Designing a minibinder against AllR

The target is the HTH-type transcriptional repressor AllR.

Target sequence: MSSLDNMLKILDLFGEQRHQASTDEIVNYLGVSKATAYRYIKSLANTGLVATDGGMVSLGPRIIELDRLVRLTDPLTTAARPVMEEVADRLGLNIMLCRYYGDKVMCADQIWPDDSIRSSYQRGRPMPLFSGATAKTILAHLSTYQLNNIMLQHADEIAAAGLGRNWAEFSANIRALRRERILISHGEVDPGLVGIGAPLFDSGSRIVGSLIFIVDEARLSALGADWLKQQIGQAADRINNCMRLSADPAP

Starting binder sequence: DERRRARRLVRRFIREIREEIRILRRLLRRSSSREVRRRPQRALRFKRRQLKVLQRFAKRPDPDPRTVFRIIKRFGKNTFGGGRRRR

Predicted starting complex, target first:
């Protein structure tokens, strides 16, 4: 692993259970010398990506600046938000945007007009990669190269999710998911909740995310799977069309 | 016994159908689009018919369990369960 990769791994240390880390914790995590850890921390601090206080390291204030810029300028977020607002207002259904990055899925935006449905989804929170319509919609549209890399790194998780015990089974299951176009999942992420997901693509037709209704079994039964698939599919089509029309290079 | 089970099943399905009717009515109040409303309106009519039939069985003193099971199967398999988690 390169020195640059090691320095950036410091950012991976922080999560919901760890908001700060000492220099010694960083040294132990990376397996580097104390002098090397100090250099990495100083470099990250100079950019504002981390902050230091009394020998403790935390995420820095530039993260807030970068988040603001993403909300203002990200093509997927800016294309999706107006569509999500209109659909949520018109139908009264909870809708979520998920984004794919670096073999991870996260909730990038949500509009929740129905607070009788509680979920674990929060903007910025990582999602399971092999569970739910959220992630499976994305997996269904990854390239063979991307799926091979995922299989090499996550074989046990893939098998545990029932997606295959080897490449032949995994690739066959992914092709089956792709043929369905709009996926429905039952209780795979949050017990009692149903996800209905459609794929979102960039202007080059690469998968970049998924658009999901989150309902319960009663709403699925009342409204019907086909109707829900039609509504989420139409919403996704509007977003995908917007992405194609904005074919100028994105930042 | 089977009679008690049949009565509990009828009461449960009545509650579920009432909730589904409430869901459908809420959506129909929010949307004026004819395309959006068409299937939910049709579903609402069917759910109201199902409710009337089940309410008649709830009033009977001794409903035949096999008749209750047959009627509920006809109305909808998803509300009867089959491996999906219940609410």
């Amino acid at each position: 692993m390169s020195s640059l990769d090691n320095m950036l791994k410091i950012l991976d240390l922080f999560g919901e259970q760890r908001h700060q880390a000492s220099t010694d914790e960083i040294v132990n995590y990376l397996g580097v010398s104390k002098a090397t850890a100090y250099r990495y921390i100083k470099s990250l601090a100079n950019t504002g990506l981390v902050a230091t206080d009394g020998g403790m390291v935390s995420l820095g204030p530039r993260i807030i600046e970068l988040d603001r810029l993403v909300r203002l300028t990200d093509p997927l977020t800016t294309a999706a938000r107006p569509v999500m607002e209109e659909v949520a207002d018109r139908l009264g259904l909870n809708i979520m945007l998920c984004r794919y990055y670096g073999d991870k899925v996260m909730c990038a935006d949500q509009i929740w007009p129905d607070d009788s449905i509680r979920s674990s989804y929060q903007r910025g929170r990582p999602m399971p990669l092999f569970s739910g319509a959220t992630a499976k919609t994305i997996l269904a549209h990854l390239s063979t190269y991307q799926l091979n890399n995922i299989m090499l790194q996550h074989a046990d998780e893939i098998a545990a999710a029932g997606l295959g015990r080897n490449w032949a089974e995994f690739s066959a299951n992914i092709r089956a998911l792709r043929r369905e176009r709009i996926l429905i999942s039952h209780g795979e992420v949050d017990p009692g909740l149903v996800g209905i997901g459609a794929p979102l693509f960039d202007s080059g037709s690469r998968i970049v995310g998924s658009l999901i209704f989150i309902v319960d079994e009663a709403r699925l039964s009342a409204l019907g799977a086909d109707w829900l698939k039609q509504q989420i599919g139409q919403a996704a089509d509007r977003i995908n069309n917007c992405m194609r029309l904005s074919a100028d290079p994105a930042p | 016994d089977e009679r008690r089970r049949a009565r509990r099943l009828v009461r449960r399905f009545i509650r579920e159908i009432r909730e589904e009717i409430r869901i459908l009515r809420r959506l129909l109040r929010r949307s004026s689009s004819r395309e959006v409303r068409r299937r939910p309106q049709r579903a609402l009519r069917f759910k109201r018919r199902q409710l009337k039939v089940l309410q008649r069985f709830a009033k009977r003193p001794d409903p035949d369990p096999r008749t209750v099971f047959r009627i509920i199967k006809r109305f909808g398999k998803n509300t009867f369960g089959g491996g999906r988690r219940r609410r």

Every structure and outcome here is a computed view of the interface, and none comes from a laboratory measurement.

Does the mutation S33D hurt the starting binder's binding?

Prediction: No, it helps. Binder position 33 lies in a loop, where neither serine nor aspartate makes steady contact with the target. Elsewhere, binder E19 moves away from target A218 and the like-charged D216, while binder R26 loses its salt bridge to target D114. Relief of repulsion may contribute, but the contacts offer no clear explanation. This design becomes the baseline, on which further mutations are made.

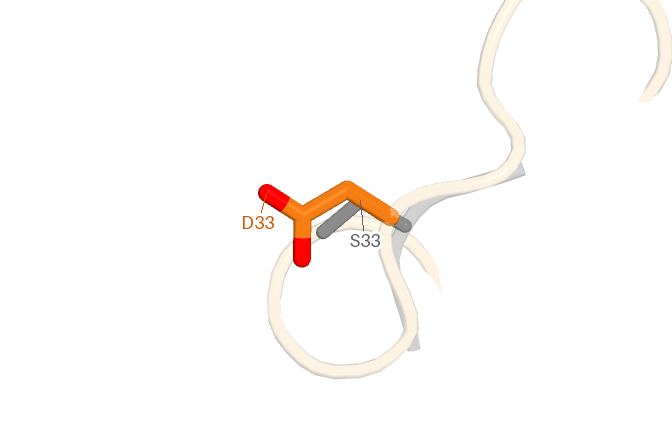
S33D, with no target residue near enough to draw; in the close-ups, the old side chain is gray, the new one orange and target residues blue. In every panel, a dashed line is a polar contact in that particular model; the discussion ignores those that don't recur across predictions.

Relative to the baseline, would R30I be expected to raise or lower binding?

Prediction: Lower it, and by a lot. In the binder's first helix, R30 hydrogen-bonds to the backbone of target D89 and rests against G92. Isoleucine keeps only the G92 contact, the binder shifts, and its F80 leaves target G224. A short, branched side chain probably lacks the reach this position needs.

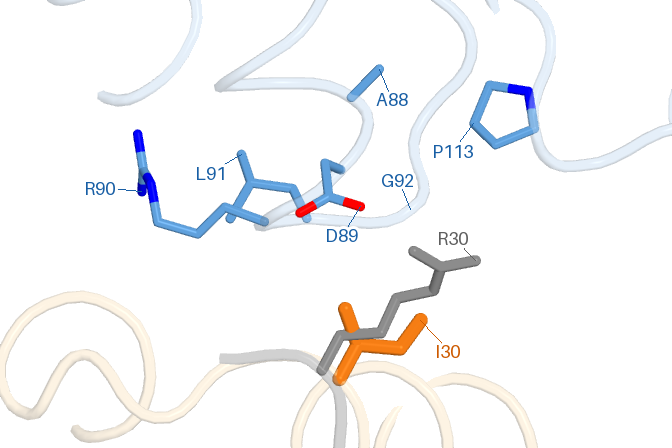
R30I beside target residues A88 to G92 and P113.

Is the effect of R30S on affinity positive, negative or null?

Prediction: Strongly negative. With serine in place of the arginine that reached target D89 and G92, the binder has no reliably modelled placement. This again suggests that position 30 needs a sizeable side chain.

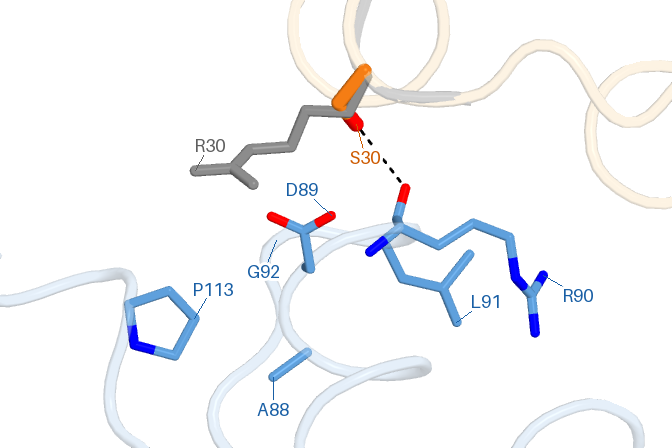
R30S beside target residues A88 to G92 and P113.

After S31D, does binding go down?

Prediction: Yes, it goes down. Binder S31, in the loop after the first helix, only grazes target R90, and so does aspartate. The opposite charges form no salt bridge, and the contacts leave the loss unexplained.

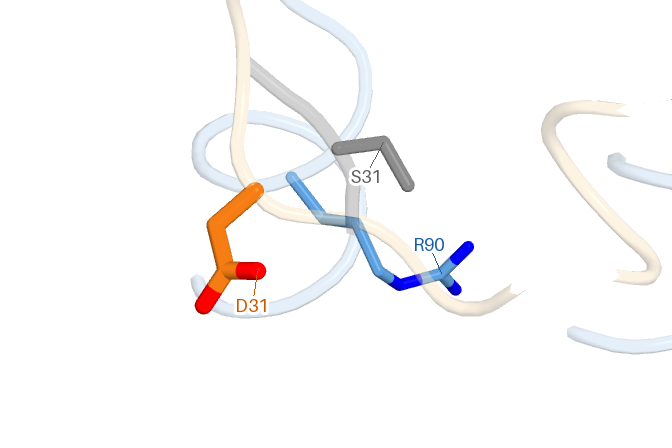
S31D near target R90.

Would G83N give us a better binder than we have now?

Prediction: No, an equivalent one. Neither residue at this position in the binder's tail holds a steady contact with the target, which may be why the swap matters little. We keep G83.

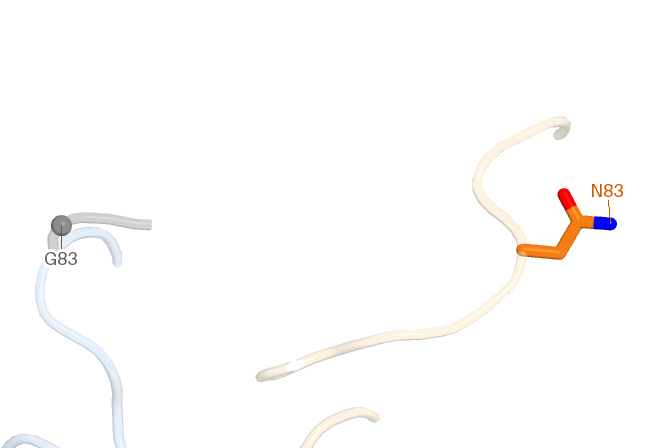
G83N, with the old binder laid onto the new pose and no target residue near enough to draw.

For E20K+R26K, in which direction does binding move, if at all?

Prediction: Sharply downward. Both positions are in the binder's first helix. E20 hydrogen-bonds to target S221 and lies against S221 and A222; lysine retains the bond and the A222 contact but no longer packs against S221. R26 hydrogen-bonds to the backbone of target G92, whereas K26 merely brushes D114. Binder F80 also leaves target G224. The charge reversal or the lost backbone bond could be responsible, and this design cannot separate them.

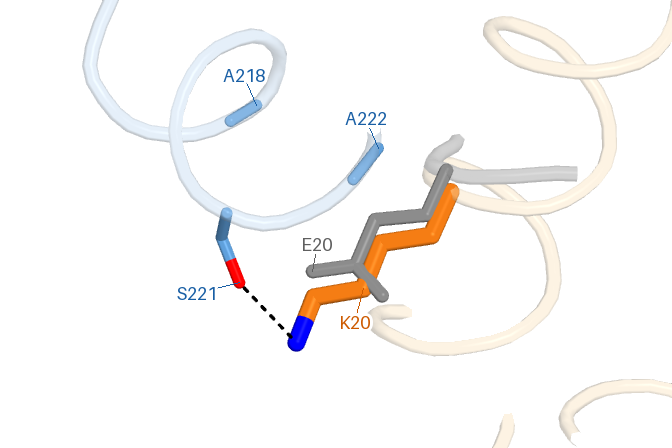
The E20K mutation with target A218, S221 and A222.

Does F80S hurt binding?

Prediction: No, binding is essentially unchanged. In the binder's tail, F80 rests on target G224, while serine only skims S221. The aromatic ring apparently contributes little. The baseline stays.

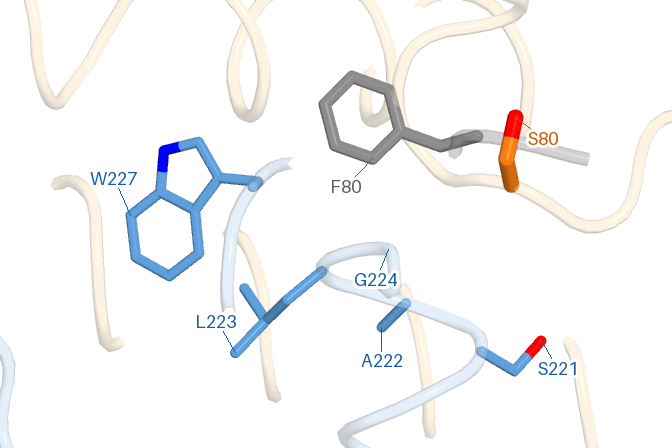
F80S with target S221 to G224 and W227.

Would we expect R39N+A43V to raise or lower binding?

Prediction: Lower it, most likely. In the binder's second helix, R39 lies against target W227, which the shorter asparagine hardly reaches. Position 43 grazes target A222 as either alanine or valine. Binder R26 regains its salt bridge to target D114, while binder F80 loses G224. Reduced cover of the tryptophan is a possible cause, but neither mutation is tested alone.

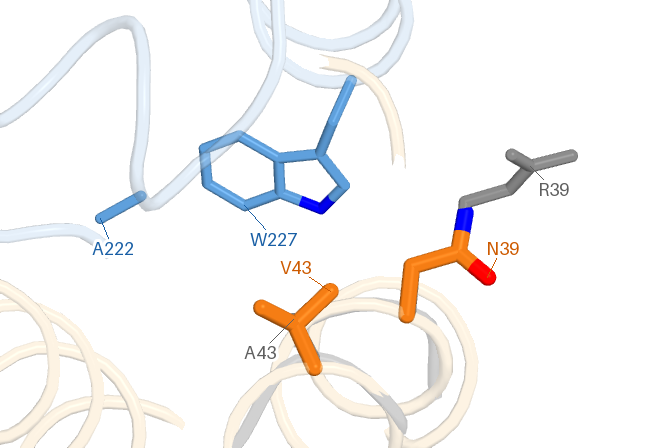
R39N+A43V with target A222 and W227.

Is the effect of L24W on affinity positive, negative or null?

Prediction: Negative, by a wide margin. L24, in the binder's first helix, sits against target A222. With tryptophan, no dependable bound arrangement emerges. The large ring system probably cannot fit where the binder and target helices meet.

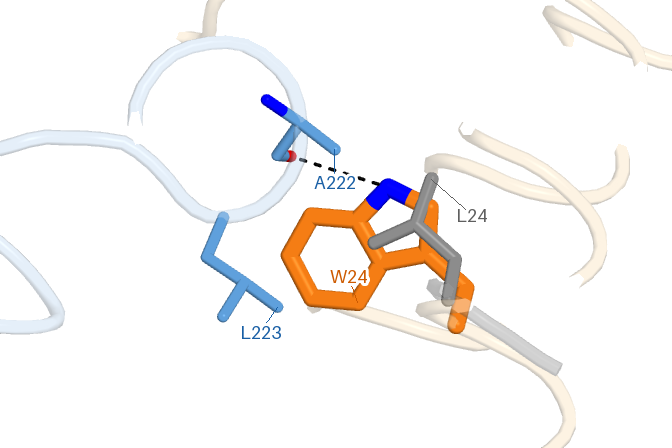
L24W with target A222 and L223.

Does binding drop after V36I?

Prediction: No, it stays level. This residue in the binder's second helix hydrogen-bonds to target W227 through its backbone, and isoleucine preserves that bond. It adds packing against target R90 and L91, while binder F80 loses G224. The extra contacts bring no net gain, so we keep valine.

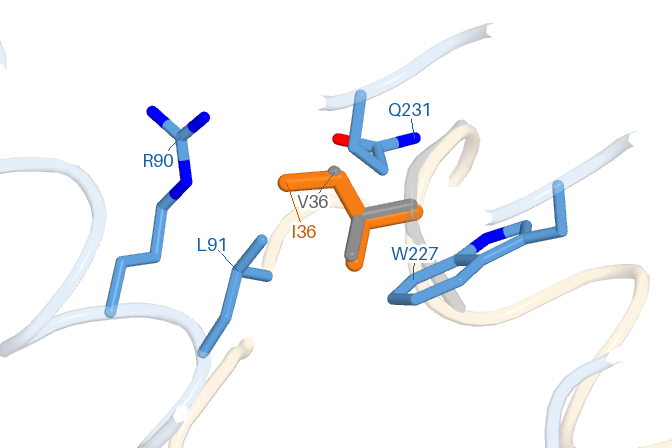
V36I with target R90, L91, W227 and Q231.

Would L27F give us a better binder?

Prediction: No, a much worse one. From the binder's first helix, L27 nestles against target L223 and W227. Phenylalanine touches both and adds L91, but binder I23 loses target L223 and binder V36 loses its backbone bond to W227. The rigid ring seems to wedge its neighbours away from this hydrophobic patch.

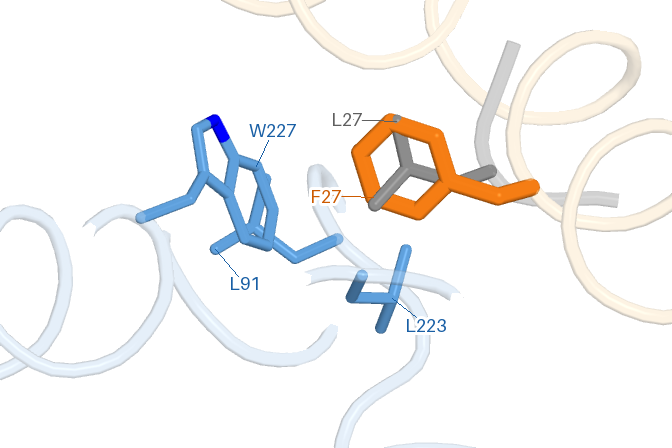
L27F with target L91, L223 and W227.

Which way, if any, does S31N move binding?

Prediction: Downward. Where the binder's serine only brushes target R90, asparagine packs against it and hydrogen-bonds to its backbone. However, binder E20 stops packing against target S221, and binder F80 leaves G224. Since aspartate also fares worse, this loop may prefer a small residue, even over one that adds a hydrogen bond.

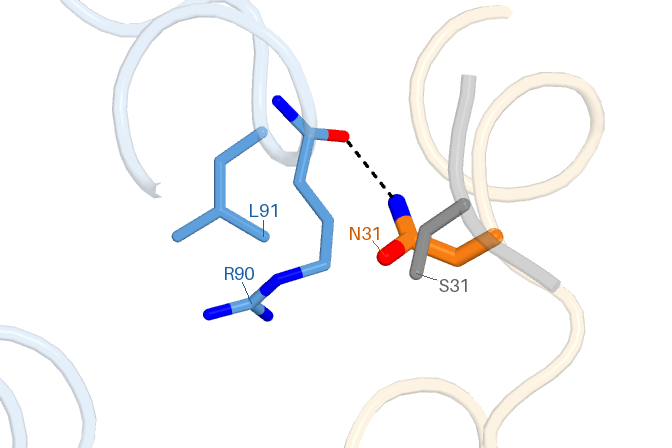
S31N with target R90 and L91.

Does F80H hurt binding?

Prediction: No, it makes little difference. Histidine in the binder's tail rests on target G224 just as phenylalanine does. Together with the serine result, this suggests a tolerant position. F80 remains in the baseline.

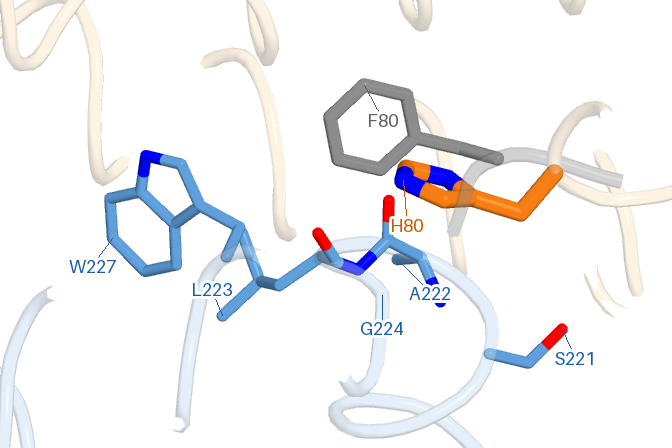
F80H with target S221 to G224 and W227.

Should R30Y+R39E raise or lower binding?

Prediction: Neither; it would likely leave binding unchanged. Binder Y30 gives up arginine's bond to the target D89 backbone but lies against L91 and G92. Binder E39 largely loses the packing on target W227. Meanwhile, binder R26 gains packing on target G92 and D114 and a hydrogen bond to the P113 backbone. Gains and losses may cancel. The D89 bond appears dispensable in this setting, perhaps because tyrosine has the reach that isoleucine and serine lack. Neither mutation is kept.

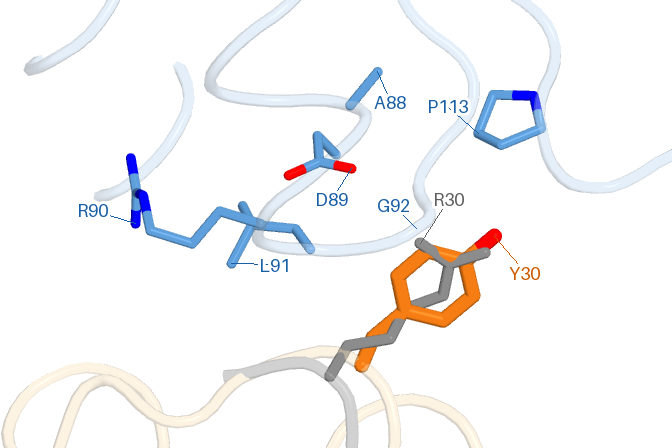
The R30Y mutation beside target A88 to G92 and P113.

Is the effect of L27Y on affinity positive, negative or null?

Prediction: Heavily negative. Replacing the binder leucine that rests on target L223 and W227 leaves no trustworthy model of the complex. As with phenylalanine, the ring is probably too bulky, and burying a hydroxyl could add to the cost.

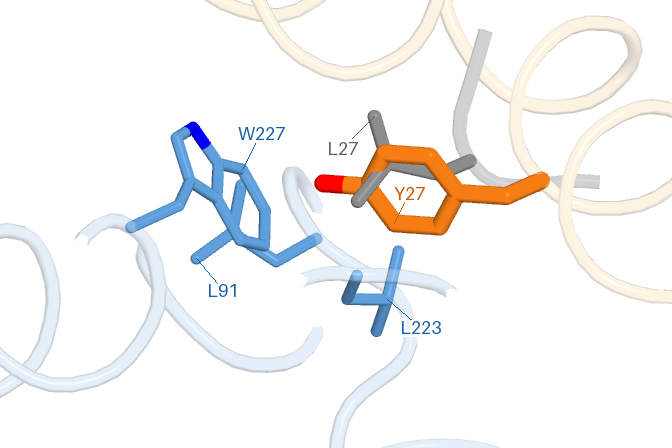
L27Y with target L91, L223 and W227.

After R39Y+P40Y, does binding go down?

Prediction: No, it goes up instead. R39 and P40, in the binder's second helix, both lie against target W227, and so do the tyrosines. Y39 adds a hydrogen bond to the backbone of target L223, while Y40 packs against L223 and bonds to the L91 backbone. Tyrosine plausibly suits this site because its ring covers hydrophobic surface while its hydroxyl reaches exposed backbone. Removing proline may also steady the helix.

The binder settles into a new position. Its E20 gains target A218, its L27 trades W227 for G92, its R30 bonds to the P113 backbone, and its I23 loses A222 and L223. Neither mutation can be credited alone, and both enter the baseline.

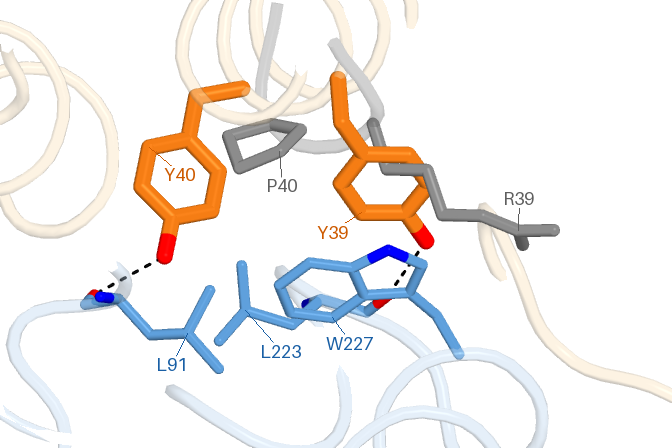
R39Y+P40Y with target L91, L223 and W227, the old binder laid onto the new pose.

Would F80D+G81R give us a better binder than this baseline?

Prediction: No, an equivalent one. The binder's tail now makes backbone-to-backbone hydrogen bonds, from F80 to target G224 and from G81 to D226 and W227. D80 instead lies along target G224 to D226 and bonds to the backbone of A225 and D226, though it sits near D226's negative charge. R81 makes no lasting contact, and binder E20 loses target A218. One set of contacts seems to substitute for another, and the baseline stays.

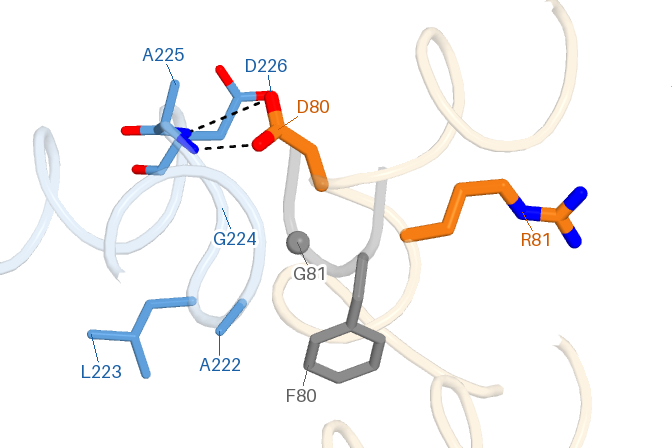
F80D+G81R with target A222 to D226.

The best design overall is S33D+R39Y+P40Y. It is predicted to bind far better than the start, and its interface is modelled with confidence.

Final binder sequence: DERRRARRLVRRFIREIREEIRILRRLLRRSSDREVRRYYQRALRFKRRQLKVLQRFAKRPDPDPRTVFRIIKRFGKNTFGGGRRRR

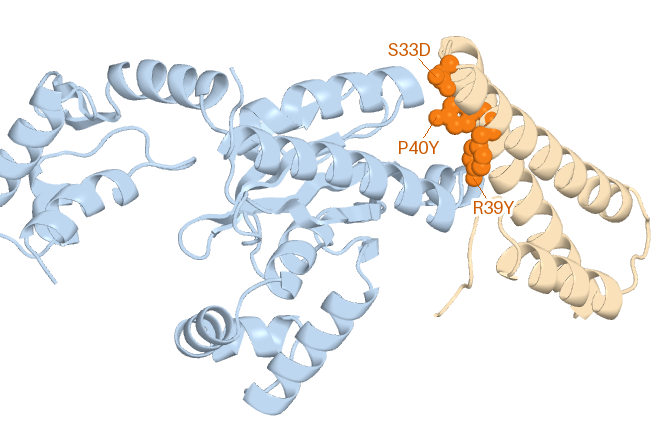
The final complex, with the target pale blue, the binder pale orange and side chains that differ from the start as orange spheres.

So what does this target want from a binder? The predictions favor a first helix that fits closely against target A218 to L223, with binder E20 hydrogen-bonding to S221 and aliphatic side chains at 23, 24 and 27. Binder position 30 does best with a long or large residue, such as arginine, that reaches the target loops around G92 and P113. In the second helix, the favored pair is Y39 and Y40, which cover target W227 and bond to the backbone of L223 and L91, with valine or isoleucine nearby at 36. The binder's connecting loop does best with serine at 31 and aspartate at 33, which ends up against target R90. Its tail follows target G224 to W227 through backbone bonds and tolerates varied side chains.

The predictions argue against tryptophan at binder position 24, aromatic rings at 27, short side chains at 30, aspartate or asparagine at 31, and the combinations E20K+R26K and R39N+A43V. They also suggest judging any new contact by what it displaces elsewhere in the interface.